User: A tyrosine near the end of the target's last helix lies in the binding site. What is this protein, and what binder do we start from?

Advisor: It is an SUI1 domain-containing protein from Hepatospora eriocheir, possibly just one domain of it. The starting design is a helical minibinder of 93 residues. All structures and outcomes here come from computer prediction, and none from laboratory measurement.

User: These are the sequences.

Target: MAQNEINGGDIEIQLDFKKIKGNKKTIVRGIPRDKLLPILGMFKNDLGCNGNVCDDPKSDSVLQLTGDQRKTIDNRYNSYFKRIDKN

Starting binder: SRAERVISQIKSLVSQLEKALEKGDADRAVRIFEENIARIKRDAGPKQAEVLRSLKSLVRKDEFEKMSPSDKKGVPEIAIDILRNHLKQMLSQ

Structure prediction before any mutation:
């Protein structure tokens, strides 16, 4: 019921971290399909990173960002994203 | 007060972004945002300035120009959402 009244500022996300051939990557899960490319562009500009939309084996597309962006995303976007994977 | 001024500035910015988007002008909306956000961050207190720091410019120009019209509209729409959520946080103090 609460999610039916949530606007875009309550997007629920999970953040993951991977190394691929020694390169650090941040995975952002949970962004709605219609917001993936706008949010990717904003992250690339604000975080000074690169990235792309990736297919996820389990269902939905995710963002893959260069570097470990987890802390910066938490600090700068906590009014827009809600982490559902934090303790 | 400083908080009241910043709240007013954010409300005015959101209104201007919405008006540009009503006319289908995402390019103008992004310019309006970029022209106003620095003043709002300068006038904000330390805690609000830190949250707003990520909003200096929304998307690199070359990346924005490559976006579809639908994706271009998404950029200022997301900025509006972020500003409104920040506004809600300020008003709950």
């Amino acid at each position: 019921m609460a999610q039916n009244e949530i606007n875009g500022g309550d997007i629920e996300i999970q953040l993951d971290f991977k190394k691929i051939k020694g390169n650090k990557k941040t995975i952002v899960r949970g962004i709605p399909r219609d917001k993936l490319l706008p949010i990717l562009g904003m992250f690339k500009n604000d975080l000074g990173c690169n990235g792309n939309v990736c297919d996820d084996p389990k269902s939905d597309s995710v963002l893959q960002l260069t570097g470990d962006q987890r802390k910066t995303i938490d600090n700068r976007y906590n009014s827009y994203f809600k982490r559902i994977d934090k303790n | 007060s400083r908080a009241e001024r910043v709240i007013s500035q954010i409300k005015s910015l959101v209104s201007q972004l919405e008006k540009a988007l009503e006319k289908g002008d995402a390019d103008r909306a992004v310019r309006i945002f970029e022209e106003n956000i620095a003043r709002i961050k300068r006038d904000a207190g330390p805690k609000q300035a830190e949250v707003l720091r990520s909003l200096k410019s929304l998307v690199r120009k070359d990346e924005f120009e490559k976006m579809s019209p639908s994706d271009k509209k998404g950029v200022p729409e997301i900025a509006i959402d972020i500003l409104r959520n920040h506004l809600k946080q300020m008003l709950s103090q």

Each mutant alters the template, the best binder so far. What happens with Q89H? The binder's Gln89, in helix 5, only grazes target Ser79.

Advisor: It is predicted to improve binding, so the template takes it. His89 rests against target Glu5 and Ile6, perhaps because its flat ring offers them a broader surface.

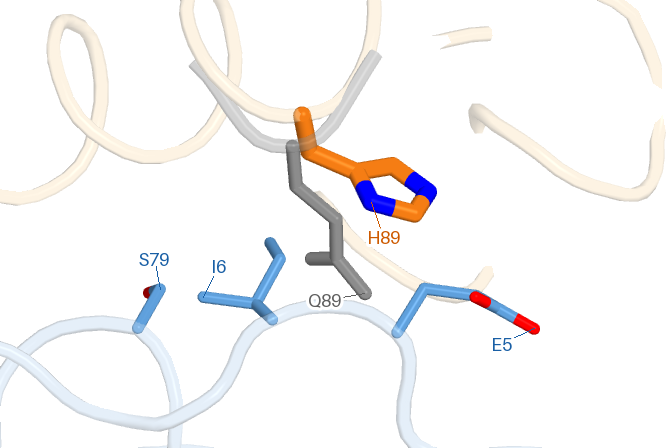
Q89H near target Glu5, Ile6 and Ser79, with the old side chain gray, the new one orange and target residues blue. Each close-up shows one of several predicted models, with close polar atoms joined by dashes; the text follows the consensus of the predictions, so the two can differ.

User: And D71E? The binder's Asp71, also in helix 5, lies against target Leu37 and Pro38.

Advisor: The modelled interaction gets weaker. Glu71 keeps only Leu37, and binder Glu77 loses its salt bridge to target Lys35. The longer side chain may fit poorly in this arrangement, and Asp71 stays.

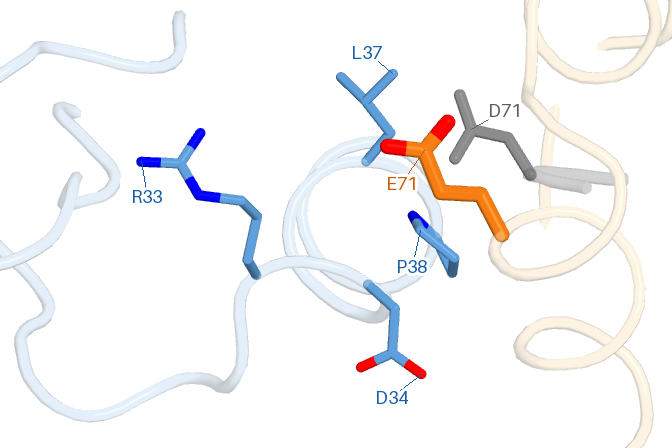
D71E with target Arg33, Asp34, Leu37 and Pro38.

User: The binder's loop residue Met67 brushes target Leu37, Pro38 and Gly41. What does M67Y do?

Advisor: It is predicted to be very harmful and is dropped. No reliable binding arrangement emerges, so contacts cannot explain the result. The rigid ring may be hard to accommodate in this template.

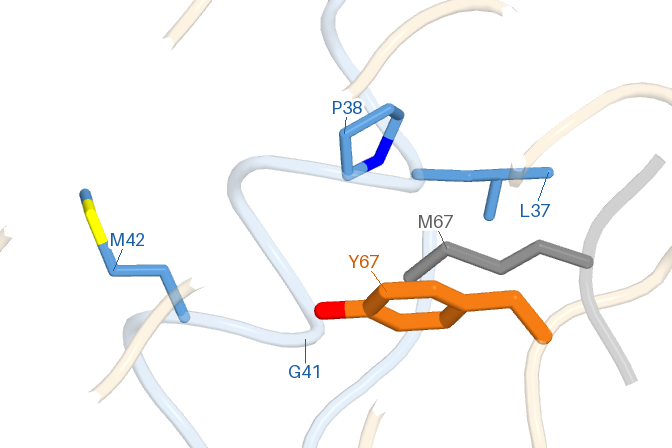
M67Y with target Leu37, Pro38, Gly41 and Met42.

User: What about A38N, in binder helix 2, where the alanine has no lasting contact with the target?

Advisor: It is predicted to impair binding, so Ala38 remains. Asn38 makes no lasting contact either, yet contacts with target Pro38, Met42 and Asn45 are lost elsewhere. The effect is presumably indirect.

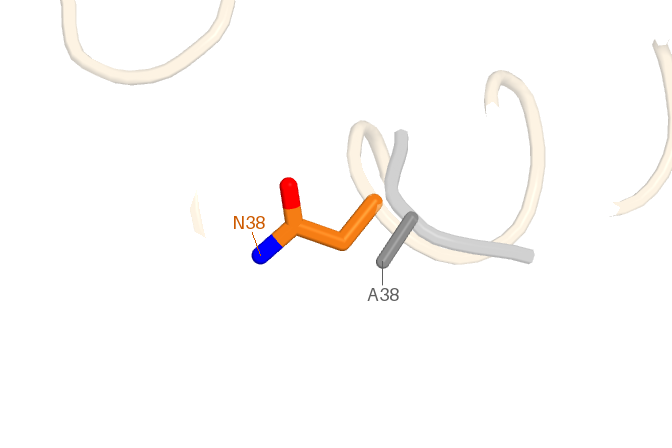
A38N, with no target residue near enough to draw.

User: Suppose S54R, L58D and M67N come together. In binder helix 3, Ser54 hydrogen bonds to the backbone of target Arg76, while Leu58 grazes Gly41, Met42 and Asn45. Met67 brushes Leu37, Pro38 and Gly41.

Advisor: The modelled interaction gets much weaker, and all three are discarded. The binder has no dependable placement. Putting charges near the target's nonpolar Met42 could be costly, but no single mutation can be blamed.

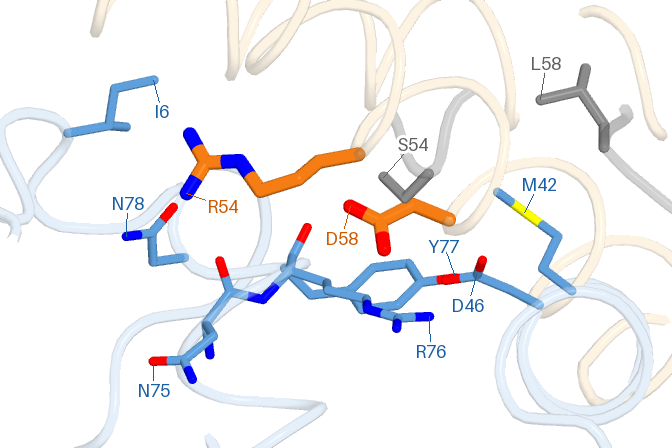
S54R and L58D, overlaid on the template's pose, with target Ile6, Met42, Asp46, Arg76 and Tyr77.

User: The binder's Ile78, in helix 5, touches target Lys35, Pro38, Ile39, Met42 and Tyr80. How does I78M fare?

Advisor: It is predicted to impair binding severely, so Ile78 stays. Met78 keeps those partners except Lys35, and other binder residues lose hold of Pro38 and Met42. Isoleucine's compact, branched shape probably seats the helix better than a flexible chain does.

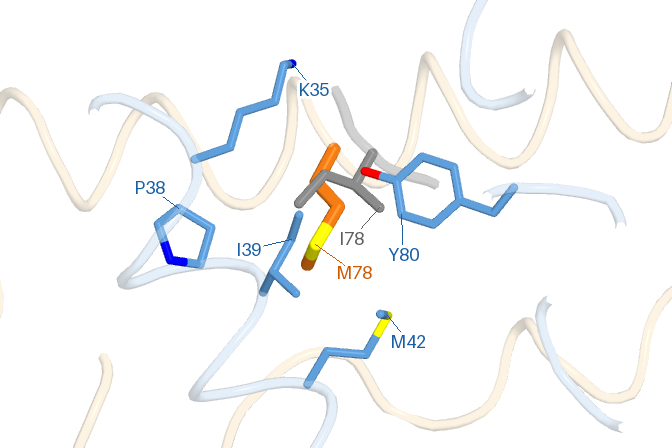
I78M among target Lys35, Pro38, Ile39, Met42 and Tyr80.

User: How about S54I, M67Y and G74A? Binder Ser54 bonds to the backbone of target Arg76, Met67 brushes Leu37, Pro38 and Gly41, and Gly74 in helix 5 skims Lys35 and Pro38.

Advisor: Together they are predicted to be helpful, and all three enter the template. The binder shifts, with Ile54 against target Tyr77 and Tyr80, Tyr67 against Pro38, and Ala74 against Lys35. Binder Ser57 also settles against target Met42, Asn45 and Asp46. The added nonpolar contact probably helps, though this mutant cannot apportion the credit. M67Y alone was very unfavorable, so its effect seems to depend on its surroundings.

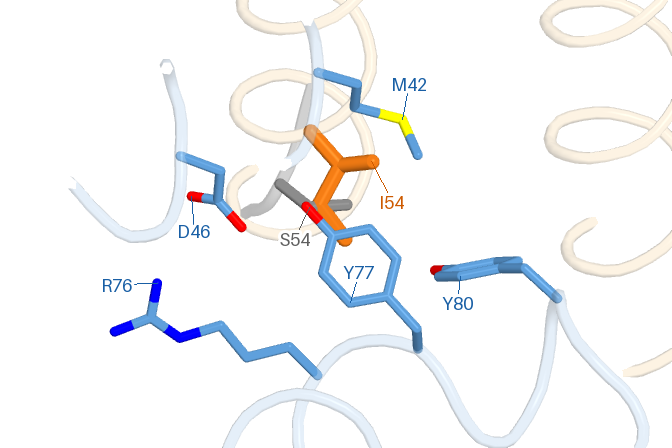
S54I with target Met42, Asp46, Arg76, Tyr77 and Tyr80.

User: What if I54S puts the serine back? Binder Ile54 now sits against target Tyr77 and Tyr80.

Advisor: The reversal is predicted to be harmful, and Ile54 is retained. Ser54 hydrogen bonds to target Asp46 but leaves both tyrosines. This isolates a contribution from the isoleucine, and suggests that covering the rings is worth more than that bond.

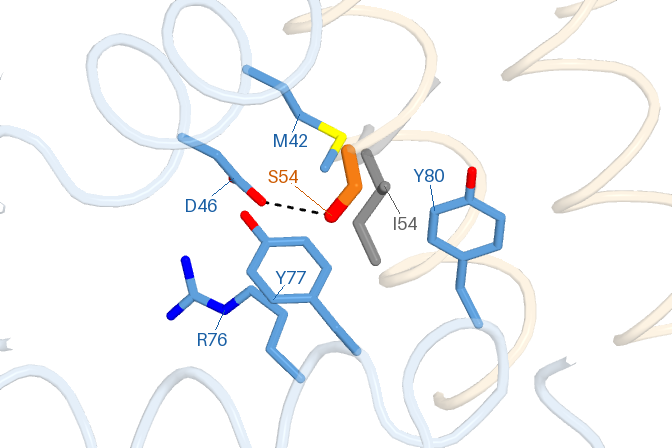
I54S with target Met42, Asp46, Arg76, Tyr77 and Tyr80.

User: Consider I54L, S70H and I82S. Binder Ile54 touches both target tyrosines, while in helix 5 Ser70 grazes Asp34 and Ile82 leans on Tyr80.

Advisor: The set is predicted to impair binding greatly and is rejected. No trustworthy complex forms. Less nonpolar cover for target Tyr80 is a plausible cause, but the three effects cannot be separated.

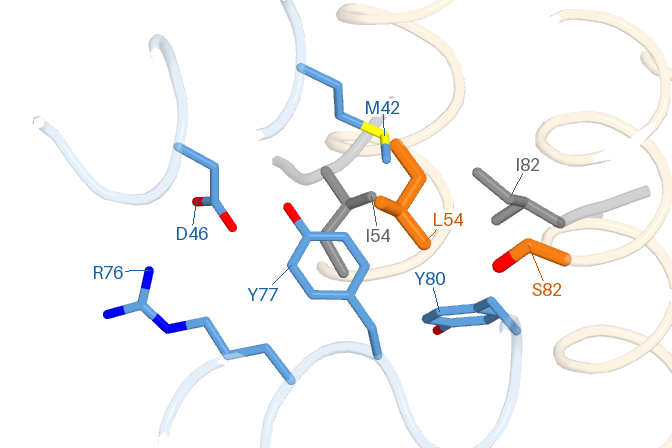
I54L and I82S, overlaid on the template's pose, with target Met42, Asp46, Arg76, Tyr77 and Tyr80.

User: Binder Ala74 rests on target Lys35. What comes of A74D?

Advisor: The modelled interaction gets far weaker, so the alanine stays. The binder's position becomes uncertain. Although aspartate could in principle pair with the lysine, this spot may be too tight for it, and target Asp34 could repel it.

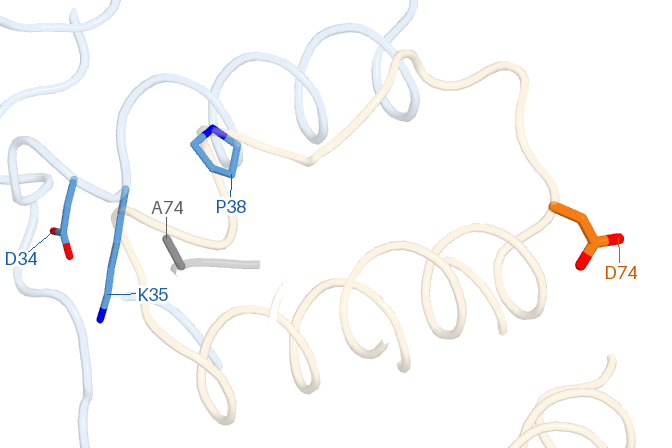
A74D, overlaid on the template's pose, with target Asp34, Lys35 and Pro38.

User: And I54T, again replacing the binder isoleucine that lies on target Tyr77 and Tyr80?

Advisor: That is predicted to be very harmful, and the template is unchanged. Thr54 touches target Met42 and Tyr77 and hydrogen bonds to Asp46, but misses Tyr80. As with serine, a small polar residue seems a poor substitute. The contacts do not explain why threonine costs more.

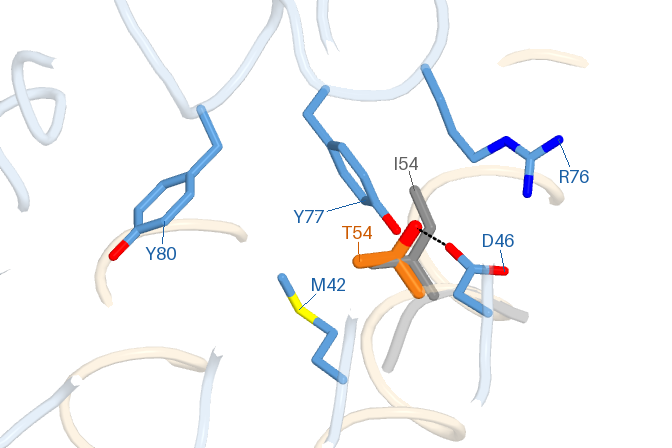
I54T with target Met42, Asp46, Arg76, Tyr77 and Tyr80.

User: Binder Leu58 now presses on target Pro38 and Met42. What is the effect of L58Q?

Advisor: Binding is predicted to be greatly impaired, so Leu58 remains. With no credible arrangement to inspect, the likely explanation is that a polar amide gives up water here and gains no bonding partner.

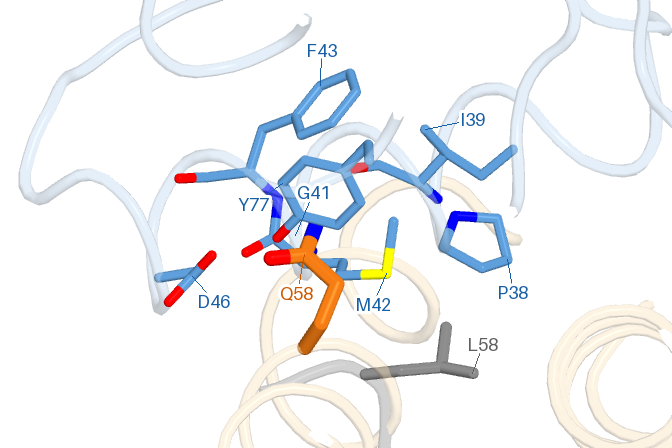
L58Q, overlaid on the template's pose, with target Pro38, Ile39, Gly41, Met42 and Phe43.

User: What about V51L, S57F and K88T? Binder Val51 grazes target Tyr80, and Lys88 grazes Asn7. Ser57, in helix 3, touches Met42, Asn45 and Asp46, with a backbone hydrogen bond to Asn45.

Advisor: The combination is predicted to be highly harmful, and none of it is kept. The complex cannot be placed with confidence. Phenylalanine may crowd the serine's close fit, although the other two mutations could contribute.

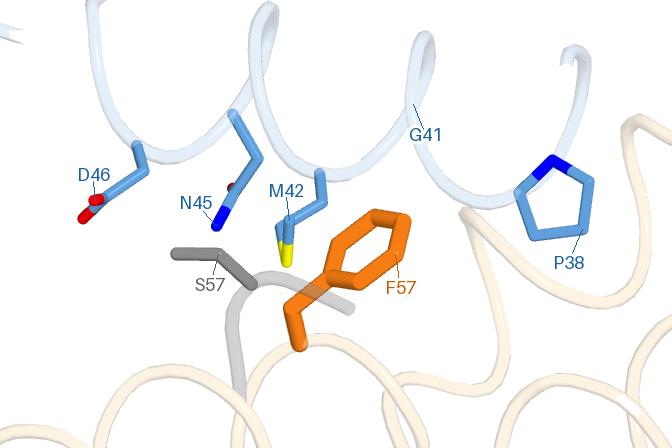
S57F with target Pro38, Gly41, Met42, Asn45 and Asp46.

User: What does D71E do in the current template? Binder Asp71 still contacts target Leu37 and Pro38.

Advisor: Here the modelled interaction gets stronger, and Glu71 is adopted. It keeps both partners and reaches target Asp34, to which binder Ser70 now hydrogen bonds. An unfavorable approach between binder Glu77 and Asp34 also disappears. The earlier shift of the binder may have made room for a length that previously fitted poorly.

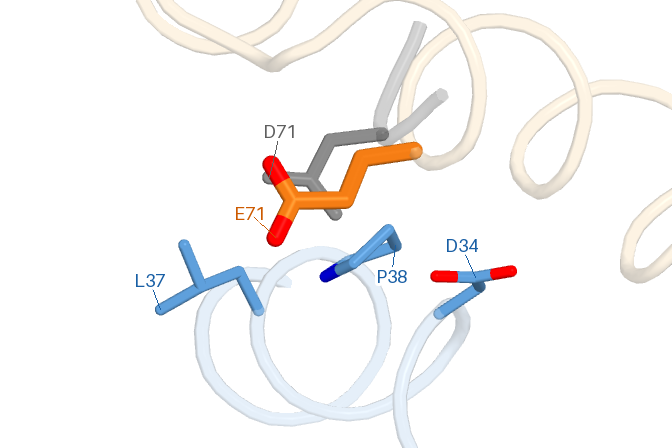
D71E with target Asp34, Leu37 and Pro38.

User: Binder Ile82 touches only target Tyr80. How does I82M turn out?

Advisor: It is predicted to improve binding and joins the template. Met82 reaches target Met42 and Tyr77 as well as Tyr80, so its longer, flexible chain probably fills the space between them. Elsewhere, binder Arg53 gains a salt bridge to target Asp46, while binder Asp81 loses one to Lys35.

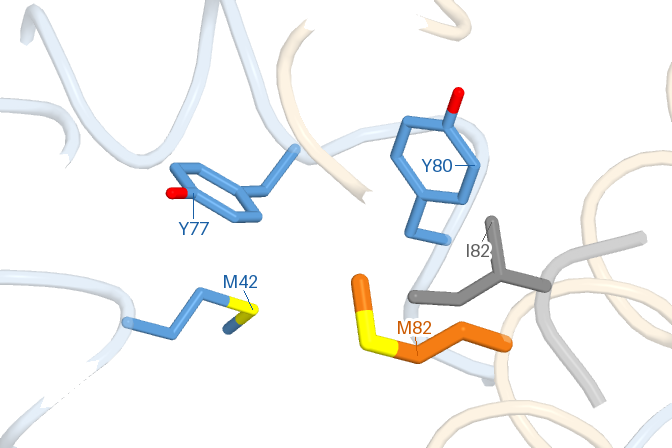
I82M with target Met42, Tyr77 and Tyr80.

User: Binder Leu55, in helix 3, also lies on target Tyr80. What happens with L55S?

Advisor: A much weaker interaction is modelled, so Leu55 stays. Ser55 has no lasting target contact, and binder Val51 loses both its packing and its backbone hydrogen bond with Tyr80. The leucine appears to support a whole cluster around that ring.

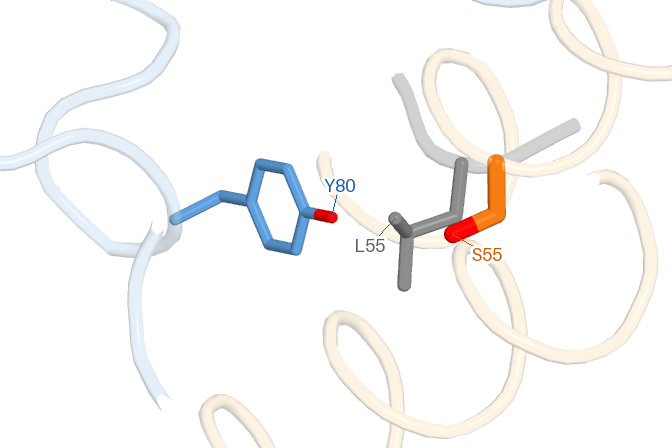
L55S beside target Tyr80.

User: And E71S? In this template, binder Glu71 rests on target Leu37 and Pro38.

Advisor: It is predicted to impair binding sharply and is not kept. No convincing complex results. Serine may be too short to cover those residues, though the loss of charge could also matter.

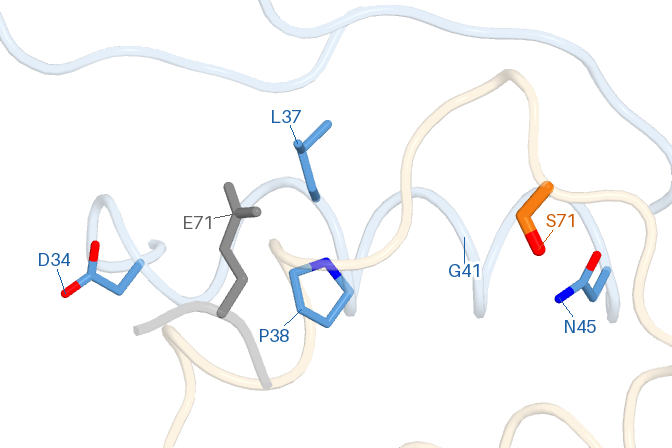
E71S, overlaid on the template's pose, with target Asp34, Leu37, Pro38, Gly41 and Asn45.

User: Which design is best overall?

Advisor: The template carrying S54I, M67Y, D71E, G74A, I82M and Q89H. Its predicted binding is far better than that of the start, and its interface is modelled with confidence.

Final binder: SRAERVISQIKSLVSQLEKALEKGDADRAVRIFEENIARIKRDAGPKQAEVLRILKSLVRKDEFEKYSPSEKKAVPEIAIDMLRNHLKHMLSQ

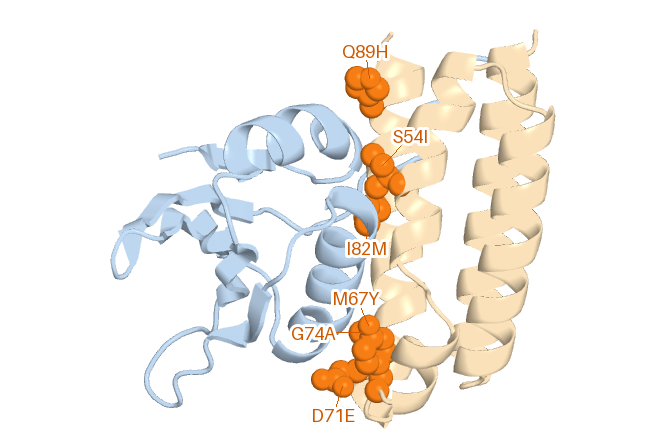
The whole final complex, with the target pale blue, the binder pale orange and side chains that differ from the start as orange spheres.

User: What does this target want from a binder?

Advisor: The predictions favor nonpolar cover for target Tyr80, Tyr77 and Met42. On the binder, that means isoleucine at 54, leucine at 55 and 58, and methionine at 82. Along the target's Lys35 to Ile39 stretch, they favor branched Ile78 and small, uncharged Ala74. Tyr67 and Glu71 cover target Leu37 and Pro38, but each was unfavorable when introduced alone before the binder shifted. Histidine is preferred to glutamine at binder position 89.

Polar contacts line the edges of the final model. Binder Arg53 pairs with target Asp46, binder Glu77 pairs with Lys35, and binder Asp81 and Asn85 bond to the backbone of the target's N-terminal loop. None of these four was mutated, so their individual worth is unknown.

The predictions argue against polar residues at binder positions 54, 55 and 58, aspartate at 74, methionine at 78, serine at 71 and asparagine at 38. Above all, they favor keeping the target's tyrosines covered, even at the price of a hydrogen bond.